A proline, the first of two in a row, sits in a loop of archaeal ribonuclease P protein component 4. Around it, a helix, several strands and a positively charged tail make up the site for a 92-residue minibinder.

Target sequence: MGRRHVGKRDAKDIARERIETLFGLAEKEALGGSTARAKRYVTLALRLGERHKVRAGHKRTYCPSCYAFFTPPKNLRVRTHNGRVSMTCLECGHIIRYPVKRPRA

Starting binder: DIWREALIHMARLYVRFANGEIGRAEVARQVERVRVPAIRRNLRRIVREADSPALLAHRLMMAVMEVFGPVDVPFTLSYDPATDRYSVEINQ

Predicted complex (target, then binder):
């Protein structure tokens, strides 16, 4: 009854909200020192995105291999070389390389 | 160029704040010296919205990472857990 009144709110919109909440919790837990809980929140968010066919987002905030939430520079080594960024996850050793462009003014 | 200047300023600002050498009020003042308007606006928002020192430091660091790649200044940001110290090394 009330969900219909909220307009076009659907399962994908609810999933997107939950994903945002879970990444917020991952950040909070990681900054508070709970690496295991942060990783669990990341994996739950990713599973929701998969289940509901929505993009989880938050790329580059977590390790795509071990799902640790990044708290650079503590658990992530970041270096730049020739207009490329190299990020090494210090939890599992996974390396991410990508080119970046300057932000728009 | 002012993008390179802004990145170096942000990285040094992050390190000073993360090491406890300056507080939130000084971070807010130093943000105003950033000459790239889009970066300055984002940093103002980060300072305004972060409700703890740990969150402010984290969001400053994430902002630095967003600008890294296109700048031709190689540098490394590091944390030493034995001393609980952050550092920036700017290299060629």

Every structure and outcome here is computed, with nothing measured in a lab. Each candidate makes one change to the incumbent, the best binder so far, and only improvements carry forward.

## Candidate 1: S78R

Ser78, on the binder's first strand, grazes the target's Pro73. With arginine here, predicted binding is about the same. The new side chain lies near the target's Arg79, a like charge that offers no attraction.

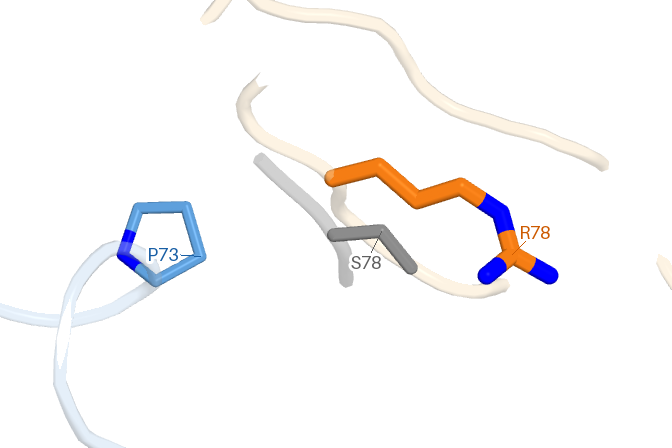
S78R beside the target's Pro73, with the old side chain gray, the new one orange and target residues blue. Only one of the repeated predictions is pictured each time, with dashes for its possible hydrogen bonds; the description keeps to bonds found in a majority of the models.

## Candidate 2: M61L

Met61, on the binder's fourth helix, rests against the target's Pro72. Leucine is predicted to impair binding severely. It still reaches Pro72, but binder Phe68 loses contact with target Val78. The shorter, branched side chain may shift how the helix sits.

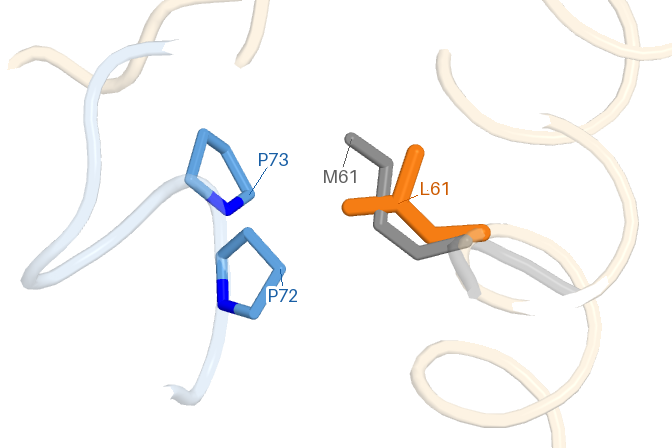
M61L with the target's Pro72 and Pro73.

## Candidate 3: R59E

On the same helix, Arg59 forms a salt bridge with the target's Glu27. Glutamate comes out far behind in the prediction. The binder can no longer be placed reliably, so new contacts are unknown, but trading attraction for repulsion is the likely cause.

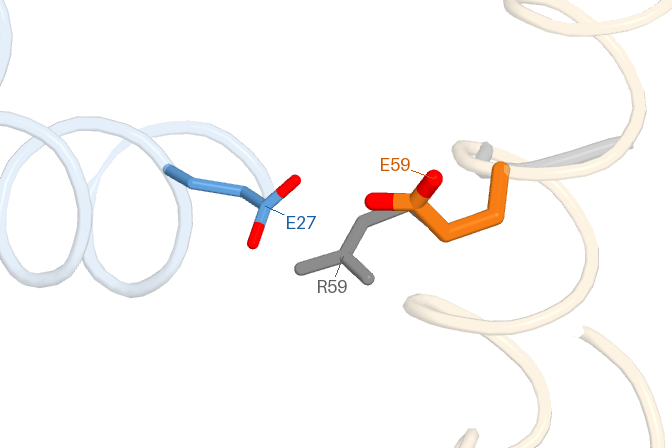
R59E overlaid on the incumbent's pose, with the target's Glu27.

## Candidate 4: L55N

Leu55, also on the fourth helix, lies against the target's Glu27 and Leu31. The modelled interaction gets weaker with asparagine. It hydrogen-bonds to Glu27 but gives up the packing, suggesting that nonpolar contact is worth more here.

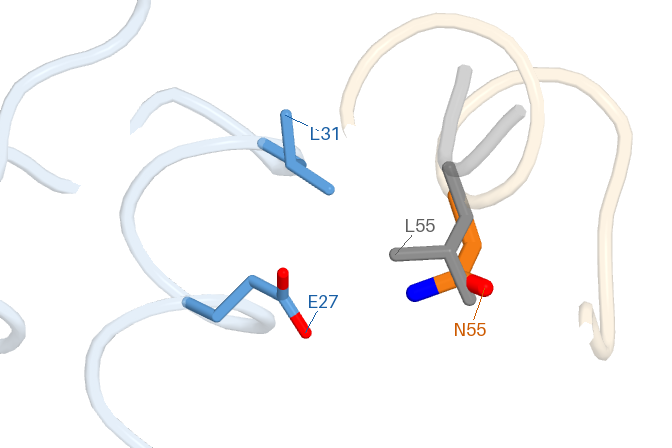
L55N with the target's Glu27 and Leu31.

## Candidate 5: A38F

Ala38, on the binder's third helix, makes no consistent contact with the target. Phenylalanine leaves the prediction essentially unchanged. The ring finds no lasting partner either, so this position appears to lie outside the interface.

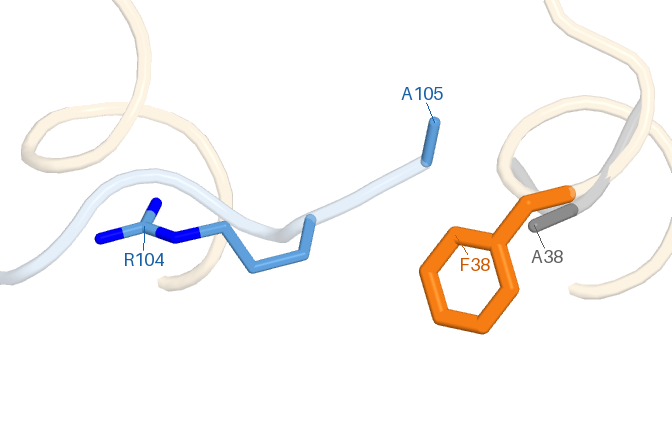
A38F with the target's Arg104 and Ala105.

## Candidate 6: F75M

Phe75, on the first strand, hydrogen-bonds through its backbone to the target's Thr80. Methionine is predicted to improve binding and joins the incumbent. It keeps that bond and adds one between the two backbones. A flexible side chain may let the strands settle closer together.

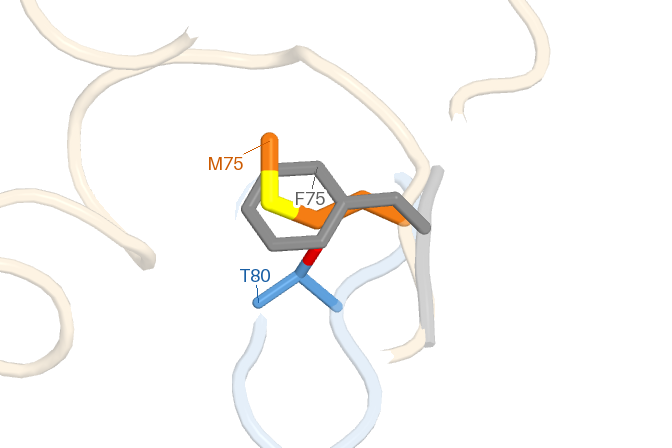
F75M with the target's Thr80.

## Candidate 7: M65R

Met65 reaches from the fourth helix to the target's Pro72 and Val78. Arginine makes the modelled interaction much weaker. It hydrogen-bonds to the backbone of target Arg60 and touches that residue, Val78 and Met87, but leaves Pro72. Burying a charge in this greasy patch probably costs more than the new bond repays.

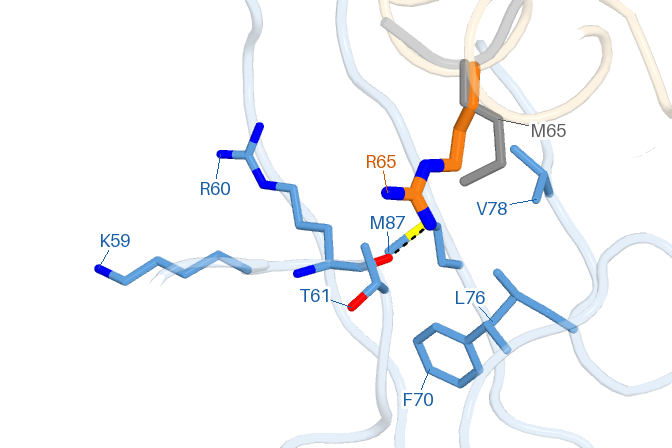
M65R among target residues including Arg60, Val78 and Met87.

## Candidate 8: M62S

The binder's Met62 covers the target's Thr61 and Pro72. Serine is predicted to weaken binding. It holds no regular contact, probably because it is too short. Elsewhere, binder Trp3 and Leu77 gain contacts, while binder Tyr86 loses its hydrogen bond to target Lys74.

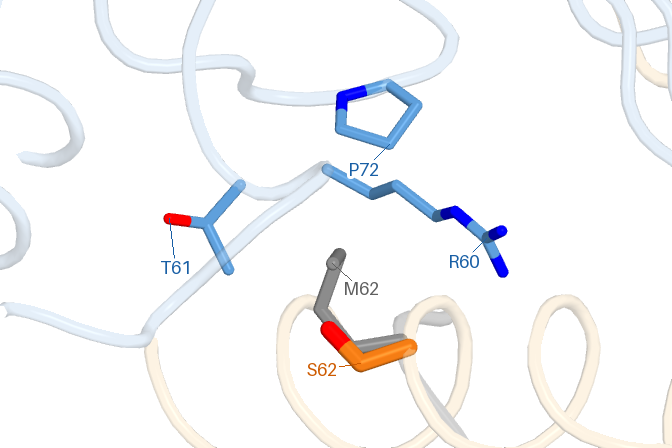
M62S with the target's Arg60, Thr61 and Pro72.

## Candidate 9: R59Y

Tyrosine replaces binder Arg59, the salt-bridge partner of the target's Glu27. This change is predicted to impair binding sharply. Tyrosine both touches Glu27 and hydrogen-bonds to it, which suggests that neutral contact cannot stand in for a positive charge.

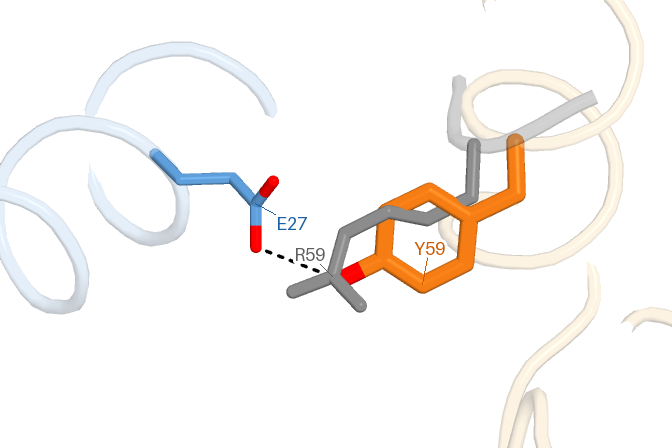
R59Y with the target's Glu27.

## Candidate 10: D72M

Asp72, in a binder loop, touches the target's Asn82 and hydrogen-bonds to the backbone of its Gly83. Methionine comes out level in the prediction. It trades both contacts for a light brush with target Arg102, so they seem to contribute little.

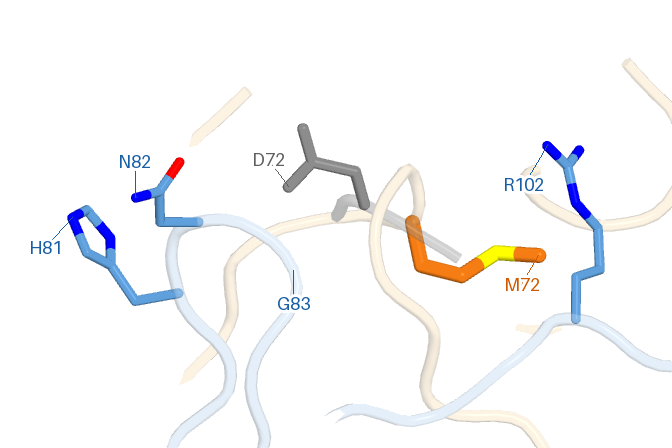
D72M with the target's His81, Asn82, Gly83 and Arg102.

## Candidate 11: M75Y

The incumbent's Met75 pairs its backbone with the target's Thr80. Tyrosine comes out behind in the prediction. It keeps the pairing and leans on Thr80, and binder Met65 gains contacts. However, binder Phe68 leaves target Val78 and Thr80, and binder Pro70 leaves target Val100. Like the original phenylalanine, this ring may be too bulky for the best fit.

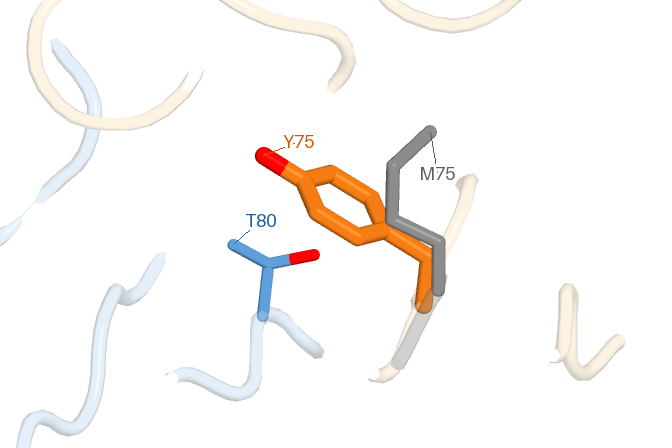
M75Y with the target's Thr80.

## Candidate 12: F68M

Phe68, late in the fourth helix, contacts the target's Val78, Thr80 and Val85. With methionine the modelled interaction gets stronger, and the change is kept. Met68 touches only Val78 and Thr80, so the contacts alone do not explain the gain. A pliable side chain may fit this strand more easily.

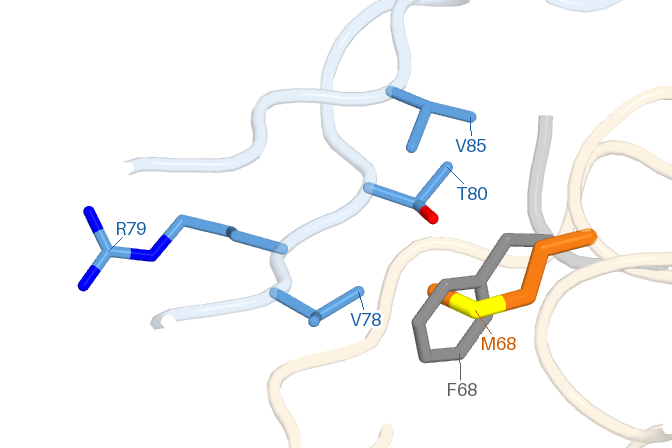
F68M with the target's Val78, Arg79, Thr80 and Val85.

## Candidate 13: Y79D

Tyr79, on the first strand, lies across the target's Pro73 and Lys74. Aspartate is predicted to weaken binding greatly. It touches only Pro73, forming no salt bridge with the lysine, and binder Tyr86 also loses its packing against Lys74. This loop seems to favor a broad ring over a small charge.

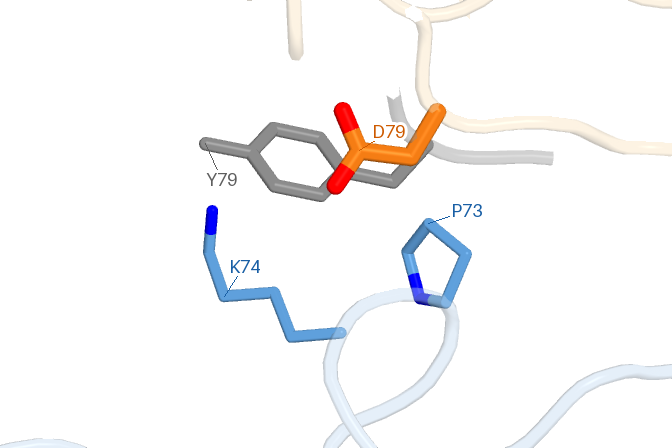
Y79D with the target's Pro73 and Lys74.

## Candidate 14: V71A

Val71 sits in a binder loop with no regular partner on the target. Alanine makes little difference to predicted binding. It only skims target Arg102, and there was apparently little to lose by trimming the side chain.

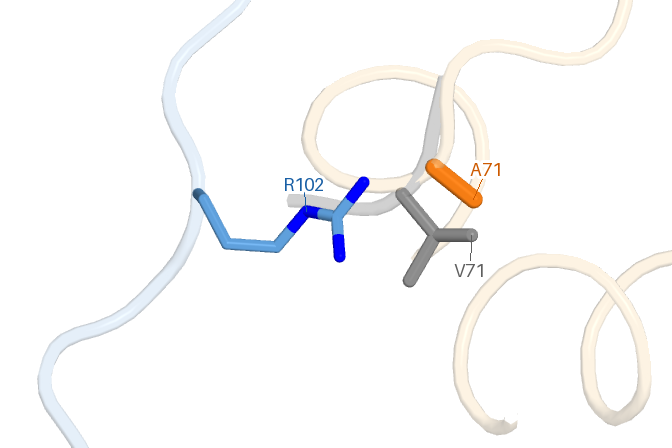
V71A with the target's Arg102.

## Candidate 15: R59K

Lysine replaces binder Arg59, which pairs with the target's Glu27. The modelled interaction holds steady, so arginine stays. Lysine preserves the salt bridge, and binder Met75 picks up a backbone hydrogen bond to target Thr80. Set beside glutamate and tyrosine, this points to positive charge as the feature that matters.

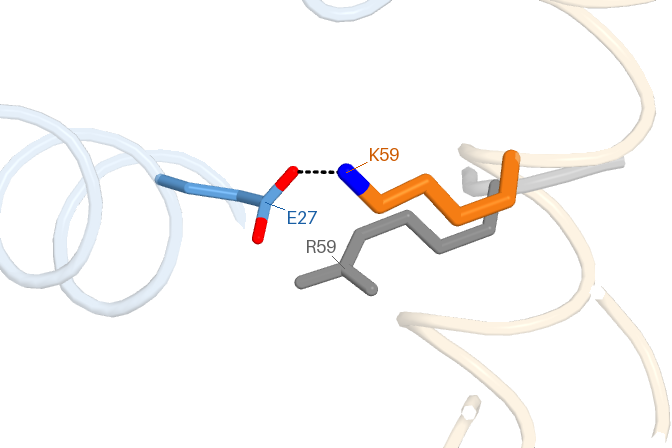
R59K with the target's Glu27.

## Candidate 16: P70Q

Pro70 ends the fourth helix, brushing the target's Val100, Lys101 and Pro103. Glutamine is predicted to strengthen binding and carries forward. Its own contacts stay faint, now including target Arg102, but binder Met65 reaches target Leu76 and binder Met68 reaches target Arg79. Removing the rigid proline may help the helix settle.

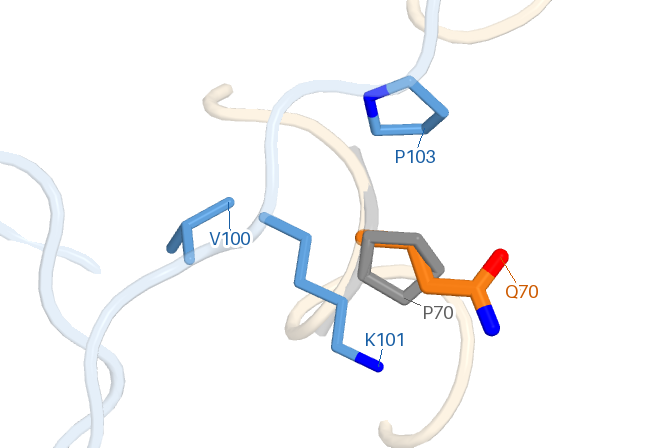
P70Q with the target's Val100, Lys101 and Pro103.

## Candidate 17: T76S

Thr76, on the first strand, rests against the target's Arg79. Serine roughly ties with the incumbent in the prediction and is not kept. It makes the same contact, so threonine's extra methyl group looks dispensable.

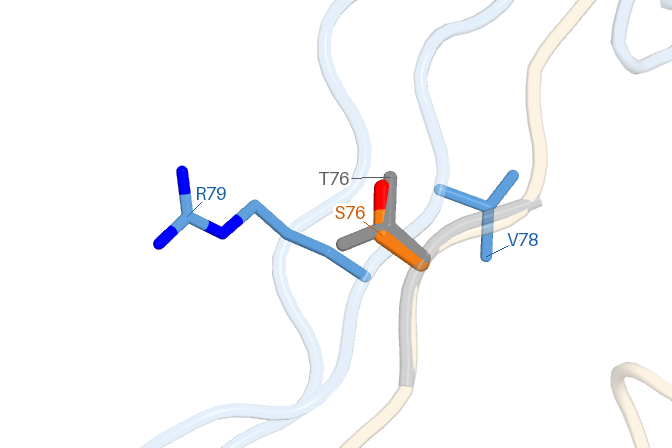
T76S with the target's Val78 and Arg79.

## The resulting design

The best design combines F75M/F68M/P70Q and comes out far ahead of the starting binder in the prediction, with a confidently modelled interface.

Final binder: DIWREALIHMARLYVRFANGEIGRAEVARQVERVRVPAIRRNLRRIVREADSPALLAHRLMMAVMEVMGQVDVPMTLSYDPATDRYSVEINQ

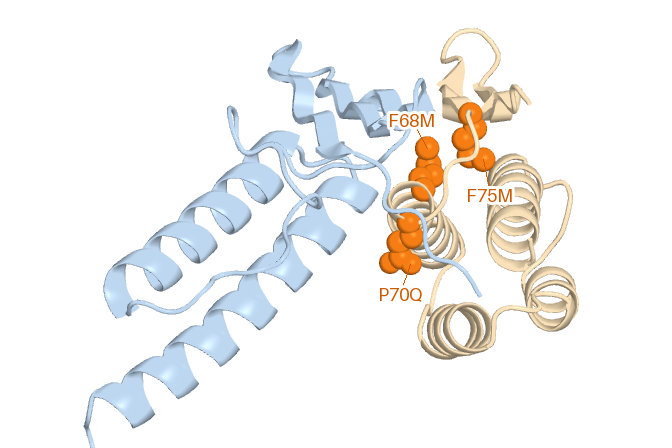
The final complex, with the target pale blue, the binder pale orange and the side chains of F75M/F68M/P70Q as orange spheres.

## What this target wants

The predictions favor a binder helix with a long nonpolar face. Its Met61, Met62 and Met65 surround the target's Pro72, and its Met68 extends the patch over target Val78. Earlier on that helix, Leu55 meets target Leu31, while arginine or lysine at position 59 pairs with target Glu27.

Alongside, they favor a strand whose Met75 and Leu77 bond backbone to backbone with the target's Thr80 and Val78. Binder Tyr79 and Tyr86 cover target Pro73 and Lys74. Flexible side chains fare well nearby, with methionine at binder positions 68 and 75 and glutamine at 70.

On the binder, the predictions argue most strongly against losing the positive charge at 59, or placing leucine at 61, arginine at 65 or aspartate at 79. They also disfavor small polar residues at 55 and 62, and the aromatic rings tried at 68 and 75.